# Mutating a minibinder against a Nitrososphaeria oxidase-domain protein

The starting design is an 88-residue minibinder with three helices. It rests mainly on strands of its target, a pyridoxamine 5'-phosphate oxidase N-terminal domain-containing protein from Nitrososphaeria.

Target sequence: MRIPDTIKDFINTQGIFVVGTVSGTTIANVSPRIFFKVEENVIYWLDFFKHKSYKNFQINSWVTVAVFNKDDLEGYQLRGNVRFITDEPIRTEIKESIIKNILQKNSSPKIKSLSEKESTVIQFEPSVCYSLNPEQYSDLSIGSDIDSTFFYNN

Starting design: GVSEESYEAFESFANNFLDQLLENGQVELARQGAADAATALAFAIASDEDPLEDLDLEFTDDLEENMERFEAIMKKVYSKRGYEYVRH

The predicted pose of the binder on its target:
Amino acid sequence: MRIPDTIKDFINTQGIFVVGTVSGTTIANVSPRIFFKVEENVIYWLDFFKHKSYKNFQINSWVTVAVFNKDDLEGYQLRGNVRFITDEPIRTEIKESIIKNILQKNSSPKIKSLSEKESTVIQFEPSVCYSLNPEQYSDLSIGSDIDSTFFYNN
Amino acid sequence: GVSEESYEAFESFANNFLDQLLENGQVELARQGAADAATALAFAIASDEDPLEDLDLEFTDDLEENMERFEAIMKKVYSKRGYEYVRH
């Protein structure tokens, strides 16, 4: 699905989101991402995997991306599928673009050191988006109940 | 914010628990748990105080114990942000 411009801007403004994933093709992983690039229909990010046995896996599983604002309690949960980007030169171009963008915003020694580590390029394609606004939140809007045909209404 | 120590403890418990669910054939529960934990961590990162600091994050070999602990953790973190965690 196309990611609404307001949500793309929100993700870019926060500069961090958390990914929750499980699949037969990856280890279960719940951890933040700061090395990412938001496009019209996808989000790319870098994963810093240490186990080479996963190098050739294709990810075809539901993944949750959660992003939340510090000051306004505004947030979103996006759900969709991920895959590894393995084809060159596209993989390297995306990786270098991601690293360039974050180093322009945050050139701390810690971020620079992390950017030099071995990483995998992940493409996330969202299928549904939920609002995490507590003033509009009901028990039915947060939980483990996932409807892949449901689309976020403004 | 979240301290590095609190963040690492939460991430370790959540990932170990989700791996345990997968090892026990509980794929759908693992998928649901990953979504819930990712949302909880996003809430914690966005918090002014560290909502993860007081959590009981002990991971054991007992799946049922870890399931109960995970639910309790989610309820604590969600409620600190004004959300009610609903188990499905």
């Amino acid at each position: 699905m196309r990611i609404p411009d307001t949500i793309k801007d929100f993700i870019n403004t926060q500069g961090i989101f958390v990914v929750g994933t499980v699949s037969g093709t990856t280890i279960a992983n719940v951890s933040p991402r700061i090395f990412f690039k938001v496009e019209e229909n996808v989000i790319y990010w870098l994963d810093f995997f240490k186990h080479k046995s996963y190098k050739n896996f294709q990810i075809n599983s539901w993944v949750t991306v959660a992003v939340f604002n510090k000051d306004d309690l505004e947030g979103y949960q996006l759900r969709g599928n991920v895959r590894f980007i393995t084809d060159e030169p596209i993989r390297t171009e995306i990786k270098e673009s991601i690293i360039k963008n974050i180093l322009q915003k945050n050139s701390s020694p810690k971020i620079k050191s992390l950017s030099e580590k071995e990483s995998t390029v992940i493409q996330f394609e969202p299928s549904v988006c939920y609002s995490l606004n507590p003033e509009q939140y009901s028990d039915l809007s947060i939980g483990s109940d996932i409807d892949s045909t449901f689309f976020y209404n403004n | 914010g979240v301290s590095e120590e609190s963040y690492e403890a939460f991430e370790s418990f959540a990932n170990n628990f989700l791996d345990q669910l997968l090892e026990n054939g509980q794929v759908e529960l693992a998928r649901q748990g990953a979504a819930d934990a990712a949302t909880a961590l996003a809430f914690a990162i966005a918090s002014d105080e560290d909502p993860l600091e007081d959590l009981d994050l002990e991971f054991t070999d007992d799946l049922e114990e870890n399931m109960e602990r995970f639910e309790a953790i989610m309820k604590k973190v969600y409620s600190k942000r004004g959300y009610e965690y609903v188990r499905h």

The binder's first helix runs along target residues A28 to P32, and its second lies across target V18, G20, V22, T64 and A66. Beyond the third helix, binder Y83 reaches target F68 and the loop around L132. All structures and changes in binding described here come from computation, not measurement.

## L to W at position 18, I to N at position 45

What happens with a bulkier side chain in the first helix and a polar one in the second?

The design is expected to be a weaker binder than the start. Binder L18 lies against target A28, and binder I45 against target I16. The mutant cannot be placed reliably, so its contacts offer no explanation.

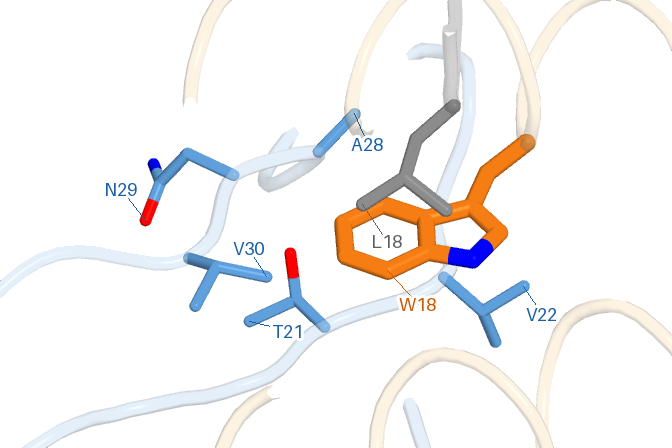
L to W at position 18 near target V22, A28 and V30, with the old side chain gray, the new one orange and target residues blue. These views use one predicted model apiece and draw its polar contacts as dashes; a bond that most other predictions lack is treated as absent in the text.

## A to Q at position 35, I to W at position 45

How does the start respond to two larger residues in its second helix?

The result is expected to be a weaker binder. Before mutation, these positions meet target T64 and I16, respectively. Crowding is possible, but the new binding arrangement is too uncertain to tell.

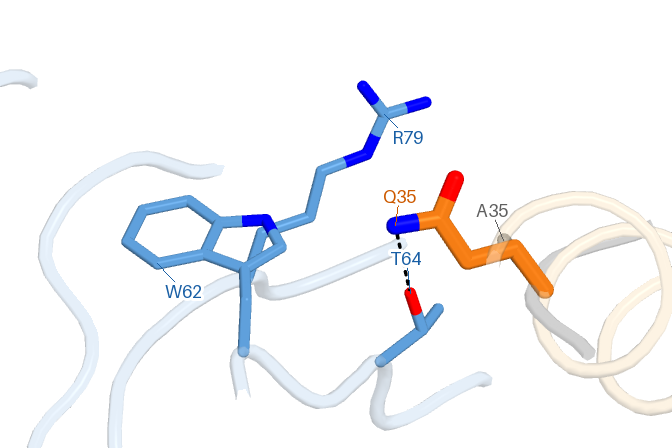
A to Q at position 35, with target W62, T64 and R79.

## A to G at position 35, R to Y at position 81

What if the second helix loses a methyl group and the third gains an aromatic ring?

This design is expected to be a stronger binder and becomes the running best. Binder R81 only grazes target F68, K70 and L73, whereas Y81 settles against all three. A ring plausibly suits their nonpolar surfaces, including the lysine's carbon chain. Binder G35 keeps little of alanine's contact with target T64.

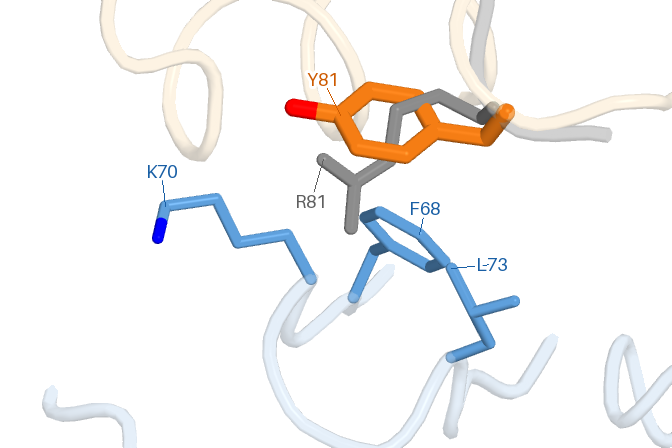
R to Y at position 81, with target F68, K70 and L73.

## D to N at position 19

Does swapping an acid for its amide in the first helix matter?

Yes, the design is expected to be a stronger binder, and the mutation is kept. Both residues hydrogen-bond to the backbone of target A28, but close packing shifts from target I27 to A28. Binder L22 also gains contact with target T25, I27 and A28. A neutral amide, able to donate and accept hydrogen bonds, may suit this strand better than a charge.

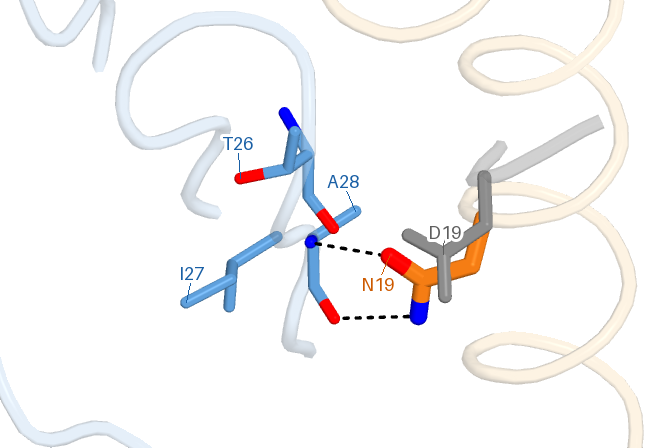
D to N at position 19, beside target T26, I27 and A28.

## Y to F at position 83

What does removing this loop residue's hydroxyl do?

Binding is expected to stay about the same, and the running best keeps Y83. The hydrogen bond to the backbone of target L132 disappears, but the ring still meets target F68, L132 and P134 and adds N133. Ring packing seems to matter more than that bond.

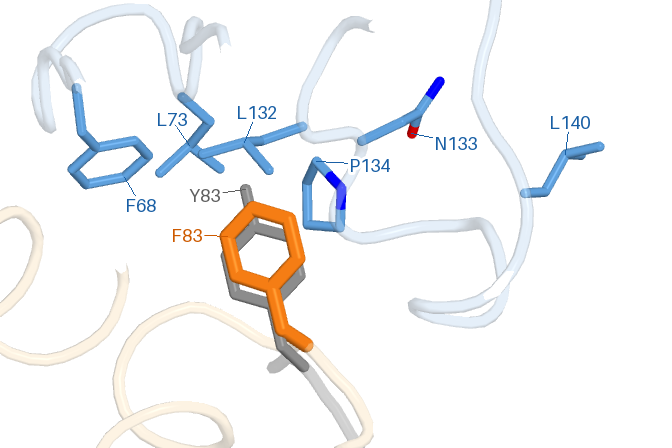
Y to F at position 83, among target F68, L132, N133 and P134.

## R to S at position 31, A to D at position 46

How does the second helix fare with one side chain shortened and another made acidic?

The design is expected to be a much weaker binder and is set aside. Binder R31 lies on target V22 and W62 and hydrogen-bonds to the backbone of N60, while S31 hardly reaches that surface. Position 46 trades target F68 for N69 and K70, bonding to the latter's backbone. Lost nonpolar contact at either position could outweigh the new bond.

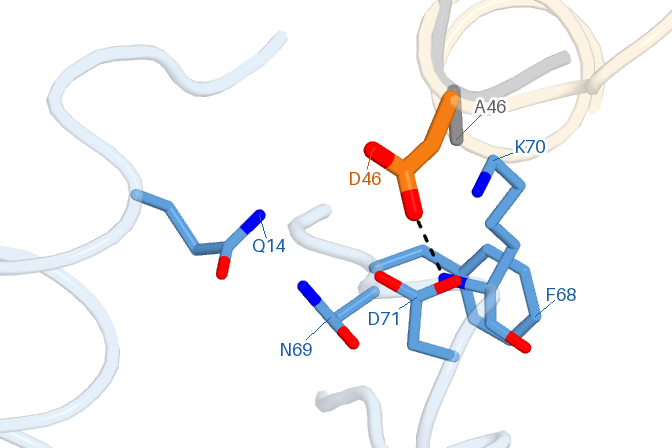
A to D at position 46, near target F68, N69 and K70.

## A to S at position 38

What comes of adding a hydroxyl midway along the second helix?

The mutant is expected to be a far weaker binder, so A38 stays. Both residues rest on target V18, and the contacts alone do not explain the drop. One possibility is that the hydroxyl is buried in a tight spot without a hydrogen-bond partner.

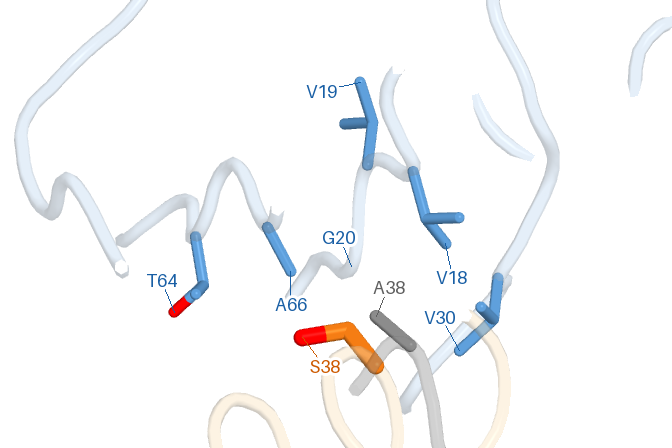
A to S at position 38, with target V18, G20, T64 and A66.

## S to Y at position 47, Y to H at position 78

What if a binder loop gains a ring while the third helix exchanges one?

This pair is expected to give a weaker binder and is dropped. Neither original residue holds a stable contact with the target in the running best. Afterward, Y47 just brushes target K70, and H78 still has no lasting partner. The contacts leave the decline unexplained.

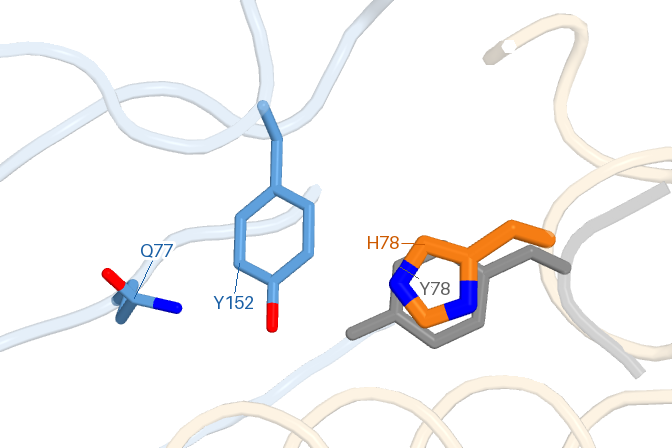
Y to H at position 78, with target Q77 and Y152.

## E to M at position 11, G to A at position 35, I to L at position 45

How do these three mutations across the first two helices add up?

The design is expected to be a stronger binder, and all three are carried forward. Binder M11 lies against target V30 and S31, which E11 only skims. The restored A35 meets target W62 and T64, and alanine generally favors a helix more than glycine does. Either could help, though neither is tested alone. Binder L45 sits more loosely on target I16 than I45 does.

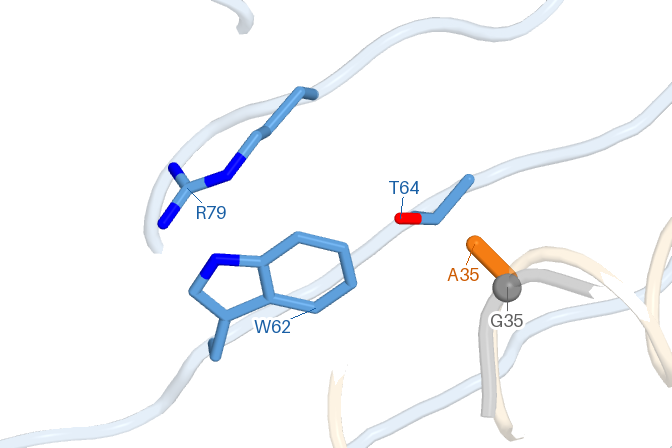
G to A at position 35, facing target W62, T64 and R79.

## Y to R at position 81

What happens when arginine returns to this site in the third helix?

The reverted design is expected to be a much weaker binder, so Y81 remains. Close packing on target F68, K70 and L73 fades to glancing contact. Because this mutation stands alone, it supports the idea that the ring drives the earlier gain when paired with G35.

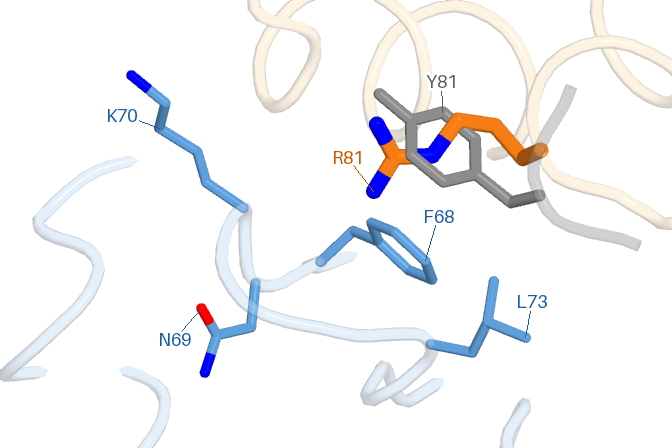
Y to R at position 81, beside target F68, N69, K70 and L73.

## L to V at position 18

How does a shorter hydrophobic residue serve in the first helix?

It is expected to make a far weaker binder, and L18 is retained. Leucine lightly touches target A28 and V30. Valine sits closer on A28, but binder V27 loses target T25 and binder A35 loses target W62. Valine's shape and lower helix preference may disturb how the helices sit together.

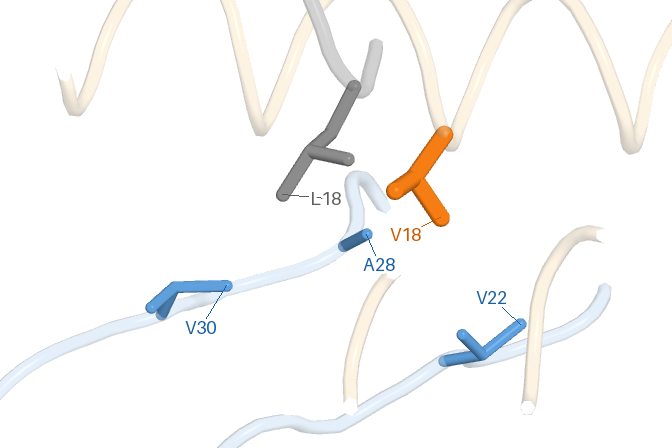
L to V at position 18, near target V22, A28 and V30.

## Y to L at position 7, S to E at position 47

What follows from leucine early in the first helix and an acid in the loop after the second?

The design is expected to be a stronger binder and takes over as the running best. Binder L7 rests on target P32 as Y7 does, and E47, like S47, only grazes target K70. Elsewhere, binder N15, L18 and A42 gain packing on target N29, A28 and V67, respectively. Better seating or attraction to the lysine may contribute, but the two mutations' effects cannot be separated.

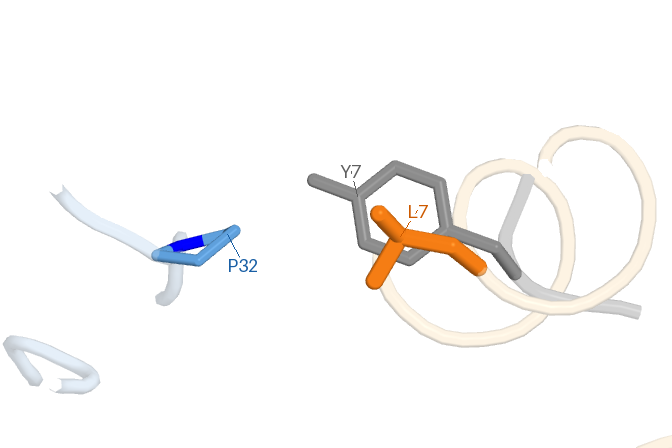
Y to L at position 7, beside target P32.

## R to M at position 31

What if this second-helix residue stays long but loses its charge?

The mutant is expected to be a weaker binder, so R31 stays. Both side chains lie on target V22 and W62, although binder Y83 loses target Y137. Together with the serine design, this suggests that arginine's charged tip offers something beyond reach, perhaps an interaction with the tryptophan ring.

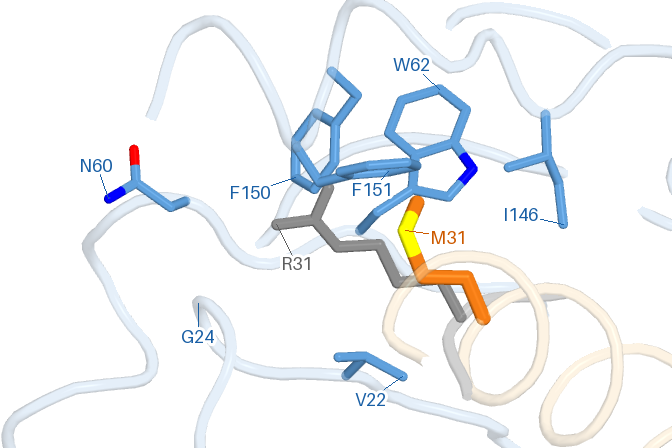
R to M at position 31, with target V22, N60 and W62.

## N to D at position 15, D to W at position 36

How do an acid in the first helix and a large ring in the second compare with the running best?

They are expected to yield a weaker binder, and neither is kept. Binder D15 preserves N15's packing on target N29 and bond to the V30 backbone, and adds a hydrogen bond to N29. Position 36 goes from no lasting contact to brushing target I142. These contacts do not account for the loss, though partly burying a charge at position 15 could be costly.

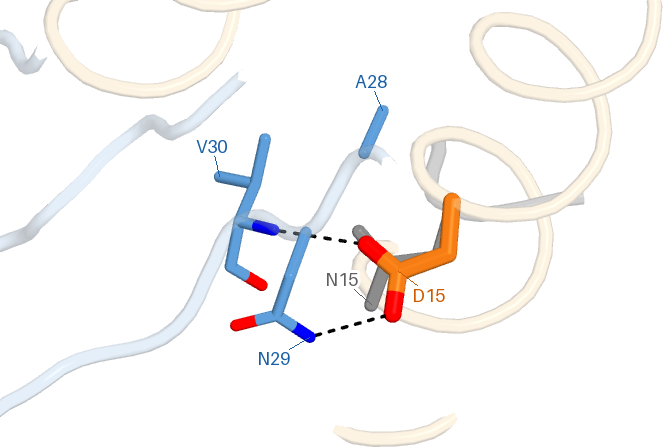
N to D at position 15, along target A28, N29 and V30.

## N to D at position 19, A to I at position 38

What if the first helix regains an acid while the second takes a larger, branched residue?

This design is expected to be a much weaker binder, leaving the running best unchanged. Binder I38 reaches beyond alanine's partner, target V18, to V19, G20, V30, T64 and A66, which may reflect crowding. Binder D19 loses the backbone bond to target A28, and binder L22 loses target T25 and A28. Since D19 already compares poorly with N19, isoleucine's share is uncertain.

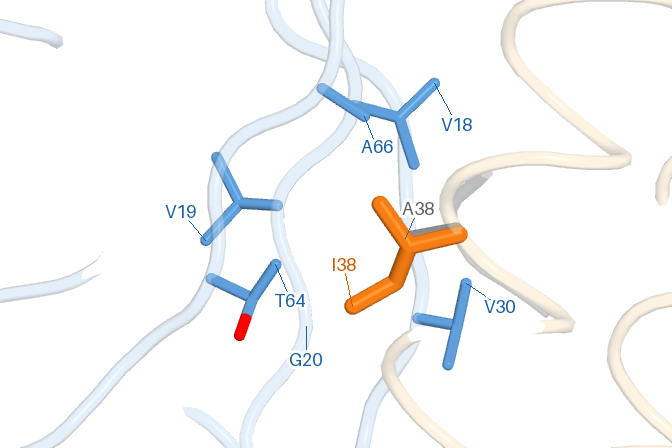
A to I at position 38, among target V18, V19, G20, V30, T64 and A66.

## A to D at position 34

What does a negative charge do at this point in the second helix?

The design is expected to be a far weaker binder, and A34 is kept. Alanine sits against target G20, where the lack of a side chain lets the helix approach closely. The mutant has no dependable modelled placement, but a carboxylate probably finds too little room or water there.

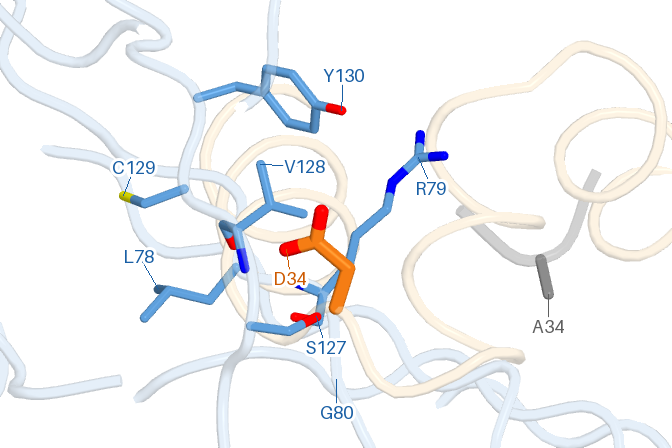
A to D at position 34, overlaid on the earlier design's pose, with target L78, R79, G80 and S127 to Y130.

## The best design and what this target wants

The best design overall is the one that adds L7 and E47 to the retained M11, N19, L45 and Y81. It is expected to be a much stronger binder than the start.

Final design: GVSEESLEAFMSFANNFLNQLLENGQVELARQGAADAATALAFALAEDEDPLEDLDLEFTDDLEENMERFEAIMKKVYSKYGYEYVRH

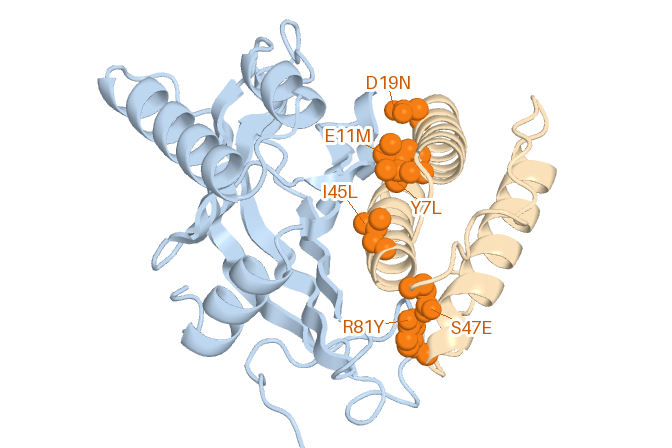
The final complex, with the target pale blue, the binder pale orange and side chains that differ from the start as orange spheres.

In the binder's second helix, the predictions favor small, nonpolar A34 and A38 against target G20 and V18, with R31 over target V22 and W62. In the first helix, they favor leucine at position 18 and neutral N19 bonding to the backbone of target A28, with N15 playing a similar role at target V30. Binder position 81 does better with tyrosine than arginine against target F68, K70 and L73, while position 83 accepts either Y or F. Binder L7, M11, L45 and E47 have support only in combinations.

The predictions argue against polar groups at binder positions 34 and 38, valine at 18 and an acid at 19. Less certainly, they disfavor added bulk at 18, 35, 38 and 45 and acids at 15 and 46. On this surface, an extra contact or hydrogen bond does not by itself mean stronger predicted binding.